# Reading an antibody interface on a PucR family regulator

The surface covered by this antibody Fv consisted of two helical stretches and the short loop joining them, on a PucR family transcriptional regulator from Streptomyces. It offered small side chains, accessible backbone, hydrophobic patches and a few charges. Every structure and binding effect below came from a prediction model, so treat them as presumably reasonable guesses rather than measurements.

Target sequence, possibly a single domain: MTDASTDPRVGALLELTQGLLTRYTELASSVAGQLPGPVRAELVDHVQTVAQEARDRYAEIAAMPYQSAADRIEDYARQPGIDDAQRRILRGAVRVARGEQL

Starting Fv: VH: QVQLVQSGAEVRKPGASVTVSCKTSGYTFTKFQIVWVRQAPGQGLEWMGVINPYFDLTYFAQKFKGRVTLTRDTSTSTVFMELSSLRSDDTAIYYCARWDIDLASSDITLAFDFWGQGTLVTVSS VL: DIVMTQSPLSLPVTPGEAASISCRSSQSVVTKKGNNFLDWYLQKPGQSPQLLIYLASNRFTGVPHRFSGSGSGTEFTLKISRVEAEDVGVYYCMQLYGEPTFGQGTKVEIK

In silico complex, binder last:
């Protein structure tokens, strides 16, 4: 089993999300000094909360189990009641799903 | 390495104006704010205001509103503090300092992390 | 304005002795999320101030571990576990919760 971060599309979205979070927190950092103190204090707390939530979601998504179509077919092929001829066909399907040349 | 280098000592008469420069190096000028803090002889520290060099925005201590102006020149990475209508009790060492505000890290920062060497301004009749 | 009150104002110490400096604010300087907007600075004789501690308890890069900050809300303490000759100077607390204001300073000297 691989995790979600190994999927190229999920990996790209995670990188984009991290980039947006960085830009958001940098903008907040760049404006905080011009705010009245109590407003700055609320901004700091708000940014810290949002950034922590985003980092937590990032970690959850990155660690999610990912099961490809090939992996699901392999798991099915291991079930009781699948005979050797069926298993051979299913293993061929796994190779195609993984982009292997037969 | 971060450095803030200030202009030299100044002498003025009451009612005049003075400008102190603060030239920065060793970091990206527009990413950090610059504060000004003064210290009268034998006294403590007094915050005067802040400039955001990216947006050219300022915020001043109430005590100094109307007398202090902060400007910057991004091409030379320099901030300028002008204090007008000088009085004898404006005699002080004037410091610039970098305000490090970093909310992007999980360990946030909010501090005046690097200071200039100070500029003595003497106001005497 | 938030008034910062330091004690003691003068602190003579013997080298190797511990030192403790108190800072009280006229209003709370802690946010709802628990951020204490309180810094400590040292001004050595003839020098500019230098940052020691930010957000009440974080040592700035290069600051010796003998310096530690603690406290929350309205009461804060800077401790120097073993004072060295290079630690002489005036210590200031400063709050950033409102318009920045400094304490009056605590002069630490070798007796």
């Amino acid at each position: 089993m691989t995790d979600a971060s190994t999927d190229p599309r999920v990996g790209a979205l995670l990188e984009l999300t991290q980039g947006l979070l960085t830009r958001y927190t940098e903008l907040a950092s760049s404006v905080a000094g011009q705010l009245p103190g109590p407003v700055r204090a609320e901004l700091v707390d708000h940014v810290q909360t949002v950034a922590q939530e985003a980092r937590d979601r990032y970690a959850e998504i990155a660690a999610m189990p990912y099961q490809s179509a090939a992996d699901r077919i392999e798991d099915y092929a291991r079930q009781p009641g699948i005979d050797d001829a069926q298993r051979r066909i299913l293993r061929g399907a796994v190779r195609v799903a993984r982009g292997e040349q037969l | 390495q971060v450095q803030l280098v200030q202009s030299g000592a100044e002498v003025r008469k009451p009612g005049a104006s003075v400008t102190v420069s603060c030239k920065t190096s060793g970091y990206t000028f527009t990413k950090f704010q610059i504060v000004w803090v003064r210290q009268a002889p034998g006294q403590g520290l007094e915050w005067m205001g802040v400039i955001n060099p990216y947006f050219d925005l300022t915020y001043f201590a109430q005590k100094f509103k109307g007398r202090v102006t902060l400007t910057r020149d991004t091409s030379t990475s320099t901030v300028f503090m002008e204090l007008s209508s000088l009085r004898s009790d404006d005699t002080a060492i004037y410091y610039c300092a970098r305000w490090d505000i970093d909310l992007a890290s999980s360990d946030i920062t909010l501090a005046f992390d690097f200071w200039g060497q100070g500029t003595l301004v003497t106001v005497s009749s | 304005d938030i008034v910062m009150t330091q004690s003691p104002l003068s602190l003579p110490v013997t080298p190797g002795e511990a030192a403790s400096i108190s800072c009280r604010s006229s209003q709370s300087v802690v946010t709802k999320k628990g951020n204490n907007f309180l810094d400590w600075y040292l001004q050595k004789p003839g020098q500019s101030p230098q940052l020691l501690i930010y957000l009440a308890s974080n040592r700035f890069t290069g600051v010796p571990h003998r310096f530690s900050g603690s406290g929350s809300g309205t009461e804060f303490t800077l401790k120097i576990s073993r004072v060295e000759a290079e630690d002489v100077g005036v210590y200031y607390c400063m709050q950033l919760y409102g318009e920045p204001t400094f304490g009056q300073g605590t002069k630490v000297e070798i007796k």

Numbering runs sequentially along each chain, without an antibody numbering scheme, and residues labelled heavy or light belong to the binder. Each mutant was built on, and compared with, the current lead, meaning the best design up to that point.

## 1. Heavy p.Trp99Phe and light p.Tyr97Arg

With heavy p.Trp99Phe and light p.Tyr97Arg, the binder was expected to bind more tightly, and this mutant became the current lead.

Heavy Phe99 in CDR-H3 lay against target Gly33 and Arg40, as the tryptophan had, and light Arg97 in CDR-L3 kept the tyrosine's contact with target Ala41. The differences appeared nearby. Heavy Val50 settled against target Gly33 and Gln34, and heavy Gln33 gained a hydrogen bond to the Gln34 backbone, while light Thr31 left target Ala41. A smaller ring may have let the heavy chain sit closer, but neither mutation was tested alone.

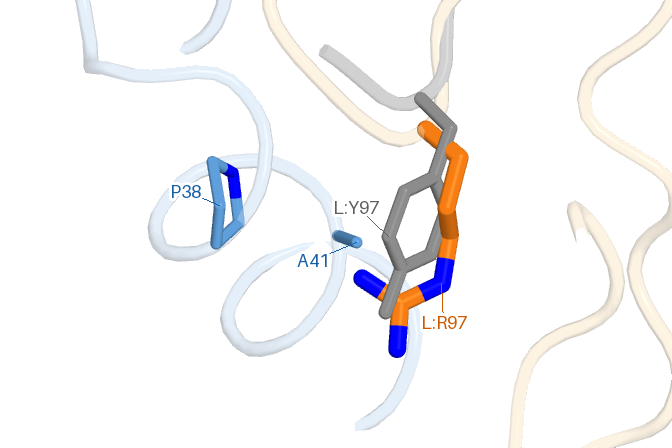
Light p.Tyr97Arg beside target Pro38 and Ala41, with the old side chain in gray, the new one in orange and target residues in blue. These views use one predicted model apiece and draw its polar contacts as dashes; a bond that most other predictions lack is treated as absent in the text.

## 2. Light p.Lys33Arg

The way I saw it, light p.Lys33Arg was a non-event for predicted binding, and the current lead stayed.

In CDR-L1, lysine and arginine both rested against target Asp45 and Gln48 and bonded to Asp45 through their own backbone. Arginine added a hydrogen bond to target Thr49, perhaps worth little because it had to compete with water.

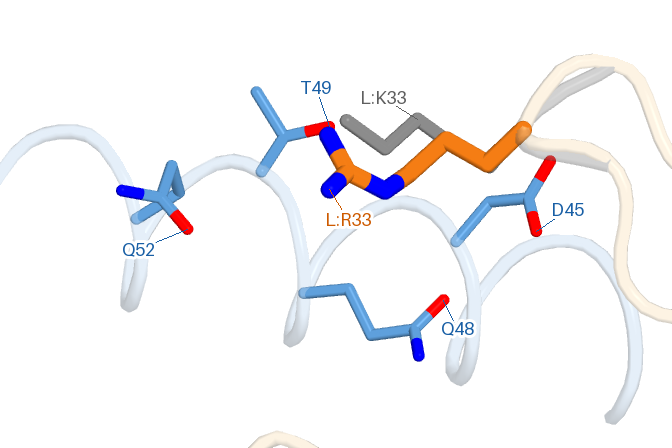
Light p.Lys33Arg with target Asp45, Gln48, Thr49 and Gln52.

## 3. Heavy p.Leu57Lys, p.Ile101Phe and p.Asp102Asn

The mutant carrying heavy p.Leu57Lys, p.Ile101Phe and p.Asp102Asn was weighed against the current lead. Its predicted binding was judged far worse, and it was dropped.

Heavy Lys57 in CDR-H2 kept leucine's contact with target Gln34, and heavy 102 only grazed target Ser29 either way. Heavy Phe101 retained isoleucine's partners, target Ser29 and Ala32, but extended to Arg40 and Val44. Meanwhile heavy Phe99 lost target Arg40, heavy Val50 lost target Gln34, and heavy Gln33 lost its bond to that glutamine's side chain. I suspected crowding by the new ring, though a triple mutant could not establish that.

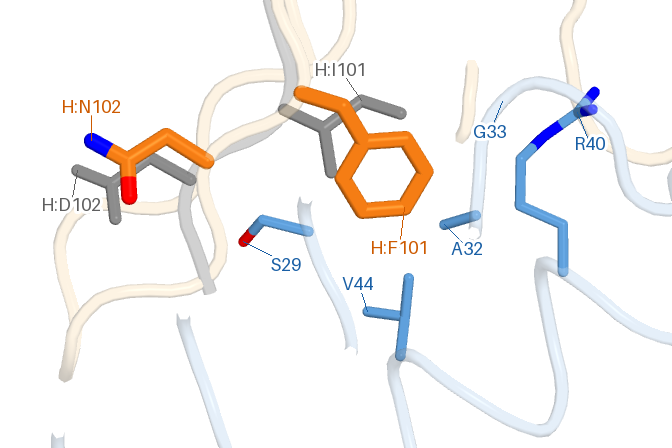
Heavy p.Ile101Phe and p.Asp102Asn with target Ser29, Ala32, Gly33, Arg40 and Val44.

## 4. Light p.Gly98Glu

As a result of light p.Gly98Glu, predicted affinity held, so the current lead kept its glycine.

This CDR-L3 position hydrogen-bonded to target Arg40 through its backbone, which glutamate could do equally well. The new side chain touched target Pro38 but formed no salt bridge with Arg40. The backbone seemed to be the useful part here.

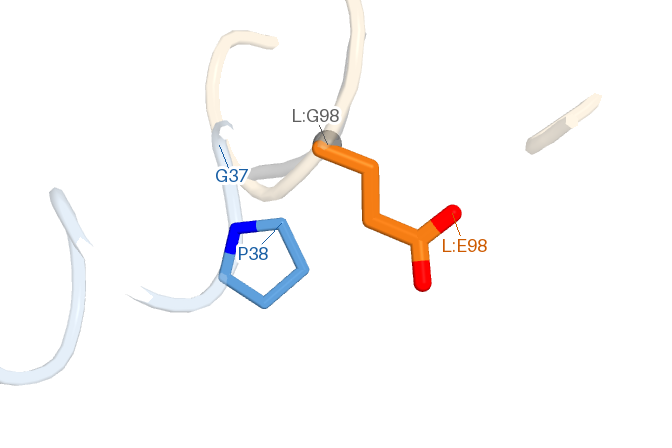
Light p.Gly98Glu with target Gly37 and Pro38.

## 5. Heavy p.Tyr59Arg and light p.Arg97Lys

When heavy p.Tyr59Arg and light p.Arg97Lys were introduced into the current lead, modelled binding was left essentially unchanged. Neither was kept.

Heavy Tyr59 in CDR-H2 had leaned on target Gln34 and Pro36. Arginine preserved those contacts, added Leu35, and hydrogen-bonded to the backbone of Gln34 and Leu35. It also brought a positive charge close to target Arg40, which may have cancelled the benefit. Light Lys97 simply took over the contact with target Ala41.

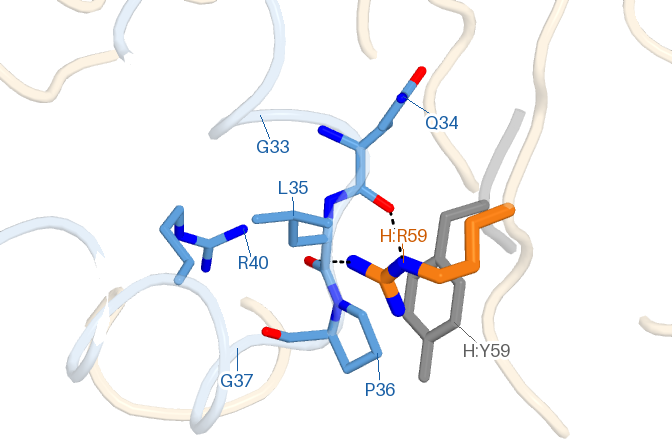
Heavy p.Tyr59Arg with target Gly33, Gln34, Leu35, Pro36, Gly37 and Arg40.

## 6. Heavy p.Gln33Asn

Heavy p.Gln33Asn was expected to improve binding, and this mutant took over as the current lead.

Shortening this CDR-H1 side chain by one methylene preserved its hydrogen bond to the target Ser30 backbone and its contact with Gly33, but gave up its bonds to Gln34. In exchange, heavy Asn52 bonded to the side chain of target Ser30, and heavy Phe55 reached target Leu27. The shorter amide probably let CDR-H2 seat better on the helix, so a residue could bond less and still serve its neighbours better.

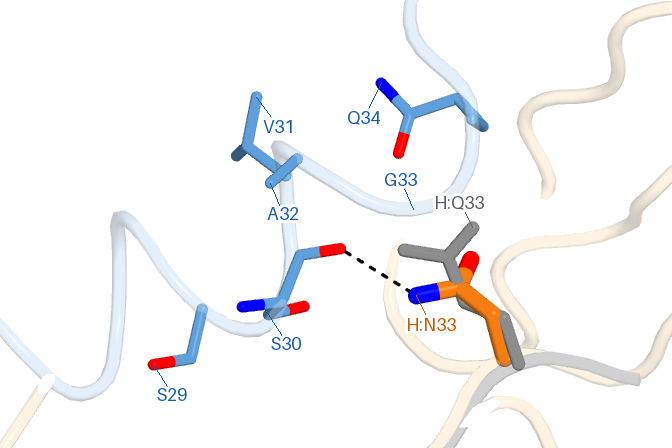
Heavy p.Gln33Asn beside the target stretch from Ser29 to Gln34.

## 7. Light p.Thr31Ile, p.Phe37Gln and p.Leu96Ile

With light p.Thr31Ile, p.Phe37Gln and p.Leu96Ile, the binder was expected to bind far less tightly, and all were discarded.

Light Ile31 touched target Val44 and Asp45 but had no hydroxyl to continue threonine's hydrogen bond to Asp45. Light Phe37 had covered target Ala41 and Val44, whereas glutamine only brushed Val44. Light Ile96 kept the backbone bond to target Arg40. Although light Lys32 gained contact with target Asp45, heavy Asn33 and Asn52 each lost a bond to target Ser30, and heavy Phe55 left Leu27.

CDR-L1 now offered a nonpolar group to a carboxylate and a polar group to a hydrophobic patch. Either mismatch could have contributed.

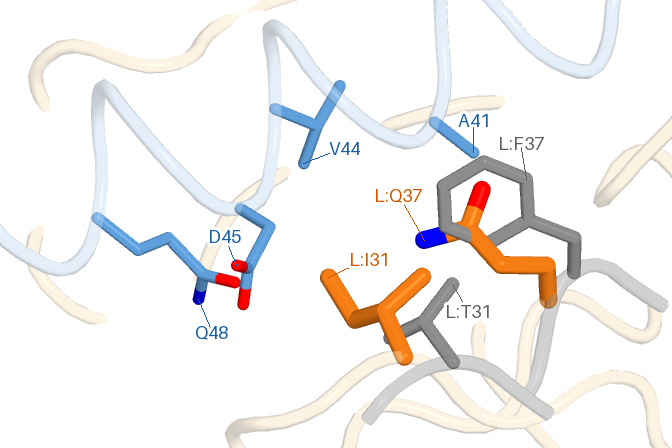
Light p.Thr31Ile and p.Phe37Gln with target Ala41, Val44, Asp45 and Gln48.

## 8. Heavy p.Tyr59Phe, heavy p.Ala104Ser and light p.Gly98Leu

As I read it, combining heavy p.Tyr59Phe, heavy p.Ala104Ser and light p.Gly98Leu made no real difference to predicted binding. The current lead stood.

Without the hydroxyl, heavy Phe59 kept target Pro36 but lost Gln34. Heavy 104 in CDR-H3 remained peripheral, skimming target Thr25, Ser29 and Arg55. Light Leu98 behaved like the earlier glutamate, touching target Pro38 and retaining the backbone bond to Arg40. Next door, light Glu99 picked up target Pro36 and a hydrogen bond to the Gly37 backbone, with no apparent net benefit.

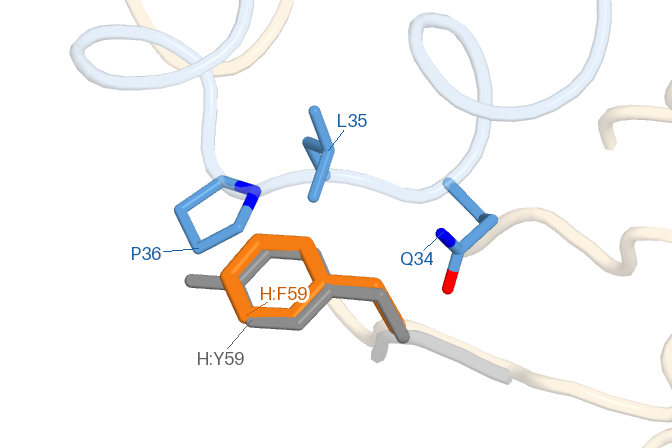
Heavy p.Tyr59Phe with target Gln34, Leu35 and Pro36.

## 9. Heavy p.Leu57Lys, p.Tyr59Phe and p.Ala104Ser

The heavy p.Leu57Lys, p.Tyr59Phe and p.Ala104Ser mutant was compared with the current lead. Its predicted binding was judged better, and all three mutations were carried forward.

Heavy Lys57 lay against target Gln34 as leucine had, heavy Phe59 again kept only target Pro36, and heavy Ser104 just skirted target Thr25 and Arg55. These contacts did not explain the gain. Relative to mutant 8, either heavy Lys57 helped or light Leu98 had masked a benefit. The result also made Lys57 a less likely culprit in mutant 3.

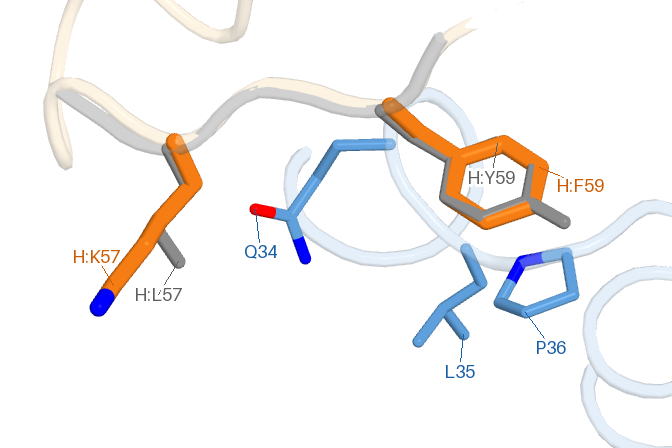
Heavy p.Tyr59Phe and p.Leu57Lys with target Gln34, Leu35 and Pro36.

## 10. Heavy p.Asn33Gln

As a result of heavy p.Asn33Gln, predicted affinity decreased, so asparagine stayed.

Glutamine kept the contacts with target Ser30 and Gly33 and regained a bond to the Gln34 backbone. Heavy Asn52 switched from the side chain of target Ser30 to Gln34, and heavy Phe55 lost target Leu27. This largely reversed mutant 6 in a newer background, supporting the idea that side-chain length here governed how CDR-H2 sat.

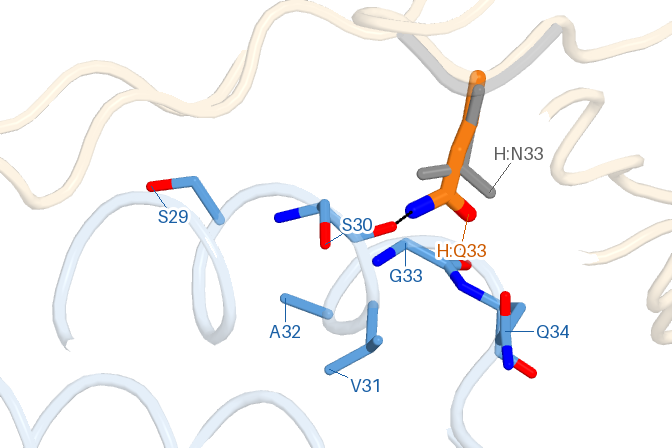
Heavy p.Asn33Gln beside the target stretch from Ser29 to Gln34.

## 11. Heavy p.Phe99Ser and light p.Pro100Val

When heavy p.Phe99Ser and light p.Pro100Val went into the current lead, modelled binding was weakened, and the pair was set aside.

Heavy Ser99 made no lasting contact where the ring had covered target Gly33 and Arg40. Heavy Asn33 also lost target Gly33, although heavy Phe59 gained Gln34. Light 100 hardly reached target Arg40 as either residue. Glycine leaves a flat surface that a ring can cover and serine cannot, so the missing ring seemed the likelier cause, though replacing proline could also have loosened CDR-L3.

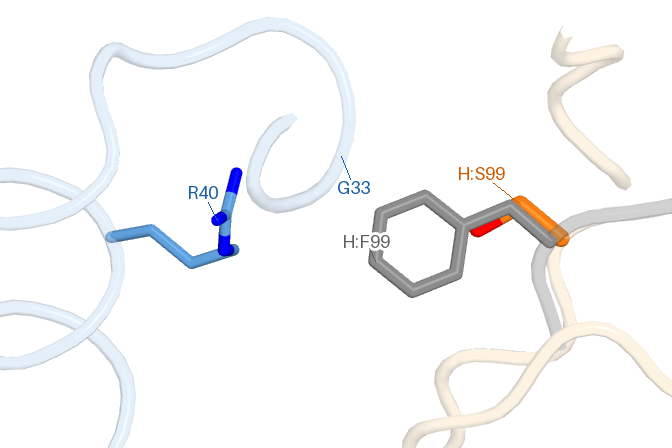
Heavy p.Phe99Ser with target Gly33 and Arg40.

## 12. Heavy p.Leu103Gly

Heavy p.Leu103Gly was expected to weaken binding and was not kept.

This CDR-H3 leucine had bridged both target helices, contacting Ala28, Ser29, Val44 and Val47 while its backbone bonded to Ser29. Glycine retained none of that and made a backbone-to-backbone bond with target Gln48 instead. Heavy Ser104 gained contact with target Thr25 and a backbone bond to Arg55, and heavy Asn52 bonded to target Gln34. These additions apparently could not replace the hydrophobic packing.

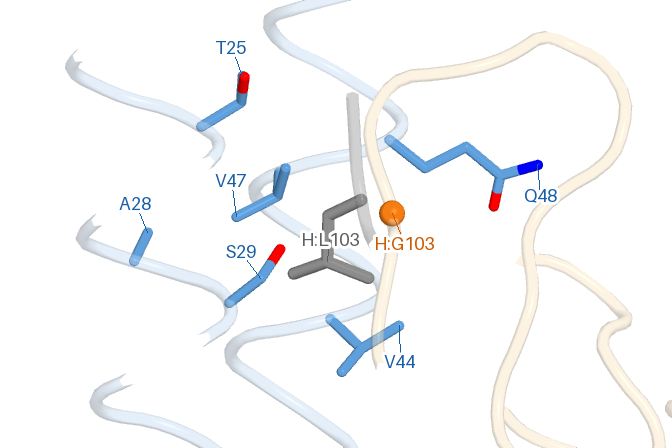
Heavy p.Leu103Gly with target Thr25, Ala28, Ser29, Val44, Val47 and Gln48.

## 13. Heavy p.Ile101Asn

With heavy p.Ile101Asn, the binder was expected to bind much less tightly, so isoleucine stayed.

Asparagine traded packing on target Ser29 and Ala32 for a bond to the Ser29 backbone and contact with Gly33. Heavy Asn33 and Asn52 each lost a bond to target Ser30, heavy Phe55 slid from target Leu27 to Ser30, and heavy Leu110 met target Val44. Burying an amide means stripping off its water, and here that probably cost more than the new bond returned.

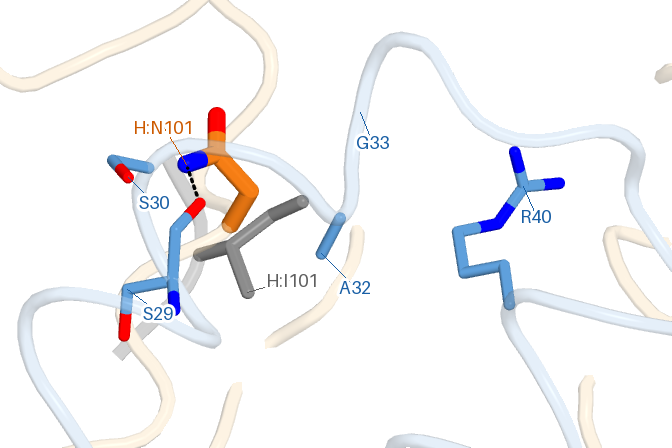
Heavy p.Ile101Asn with target Ser29, Ser30, Ala32, Gly33 and Arg40.

## 14. Heavy p.Asn33Gln and p.Phe55Met

The way I saw it, heavy p.Asn33Gln with p.Phe55Met was a predicted loss for binding, leaving the current lead in place.

Heavy Gln33 again reached the target Gln34 backbone, and heavy Asn52 again swapped the side chain of target Ser30 for Gln34. Heavy Met55 only brushed target Val31 and Gln34, where phenylalanine had rested on Leu27. Since glutamine alone had already cost that contact, methionine's own effect remained unclear.

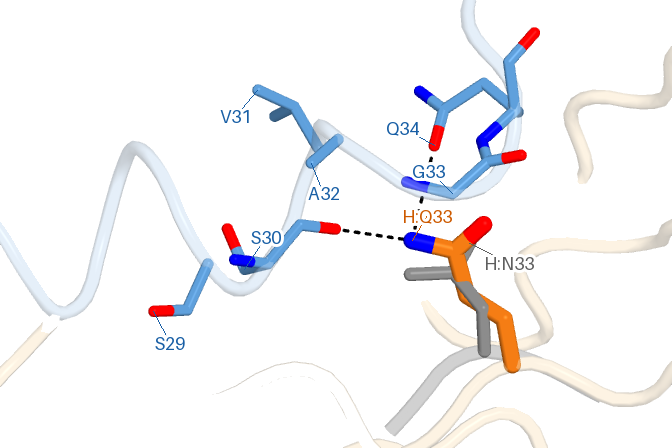
Heavy p.Asn33Gln next to target residues Ser29 through Gln34.

## 15. Heavy p.Ile101Val

The heavy p.Ile101Val mutant was set against the current lead. Its predicted binding was judged equivalent, and the lead was retained.

Valine kept target Ser29 but fell short of Ala32. Heavy Val50 lost target Gly33, while heavy Leu110 gained target Arg40 and Val44, perhaps compensating. Compared with asparagine, this suggested that a compact, branched hydrophobe mattered more than the Ala32 contact itself.

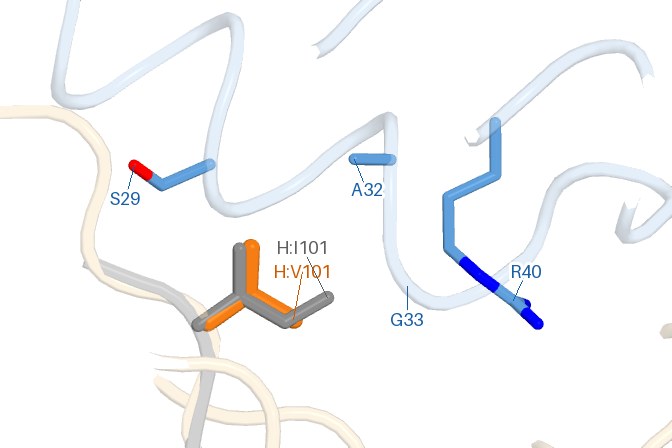
Heavy p.Ile101Val with target Ser29, Ala32, Gly33 and Arg40.

## What this target wanted from a binder

The best design was mutant 9, with a confidently modelled interface and far better predicted binding than the start. It carried heavy p.Gln33Asn, p.Leu57Lys, p.Tyr59Phe, p.Trp99Phe and p.Ala104Ser, plus light p.Tyr97Arg.

Final Fv: VH: QVQLVQSGAEVRKPGASVTVSCKTSGYTFTKFNIVWVRQAPGQGLEWMGVINPYFDKTFFAQKFKGRVTLTRDTSTSTVFMELSSLRSDDTAIYYCARFDIDLSSSDITLAFDFWGQGTLVTVSS VL: DIVMTQSPLSLPVTPGEAASISCRSSQSVVTKKGNNFLDWYLQKPGQSPQLLIYLASNRFTGVPHRFSGSGSGTEFTLKISRVEAEDVGVYYCMQLRGEPTFGQGTKVEIK

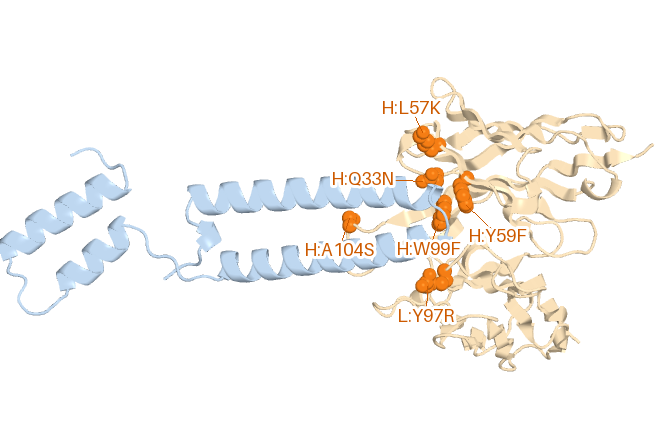
The whole final complex, with the target in pale blue, the binder in pale orange and side chains that differ from the start as orange spheres.

The predictions favored a hydrophobic CDR-H3: a ring at heavy 99 over target Gly33 and Arg40, isoleucine or valine at heavy 101 against Ser29, and leucine at heavy 103 between the helices. They also favored the short amide of heavy Asn33 at target Ser30, which went with heavy Asn52 bonding to that serine's side chain and heavy Phe55 reaching target Leu27. Heavy Lys57 on target Gln34 and heavy Phe59 on Pro36 helped as part of a group that included heavy Ser104.

On the light chain, the favored designs kept hydrogen-bond donors around target Asp45, including light Thr31 and Asn35, with light Phe37 over target Ala41 and Val44. Light 96 and 98 held target Arg40 through their backbones, and light 33, 97 and 98 appeared to tolerate some variation.

The predictions argued against glutamine at heavy 33, asparagine at heavy 101 and glycine at heavy 103. Less certainly, because other mutations came along, they disfavored a bulky ring at heavy 101, serine at heavy 99, and swapping the polar and nonpolar roles of light 31 and 37. Added hydrogen bonds alone were a poor guide, and the predictions did not reward them when they came at the expense of hydrophobic fit.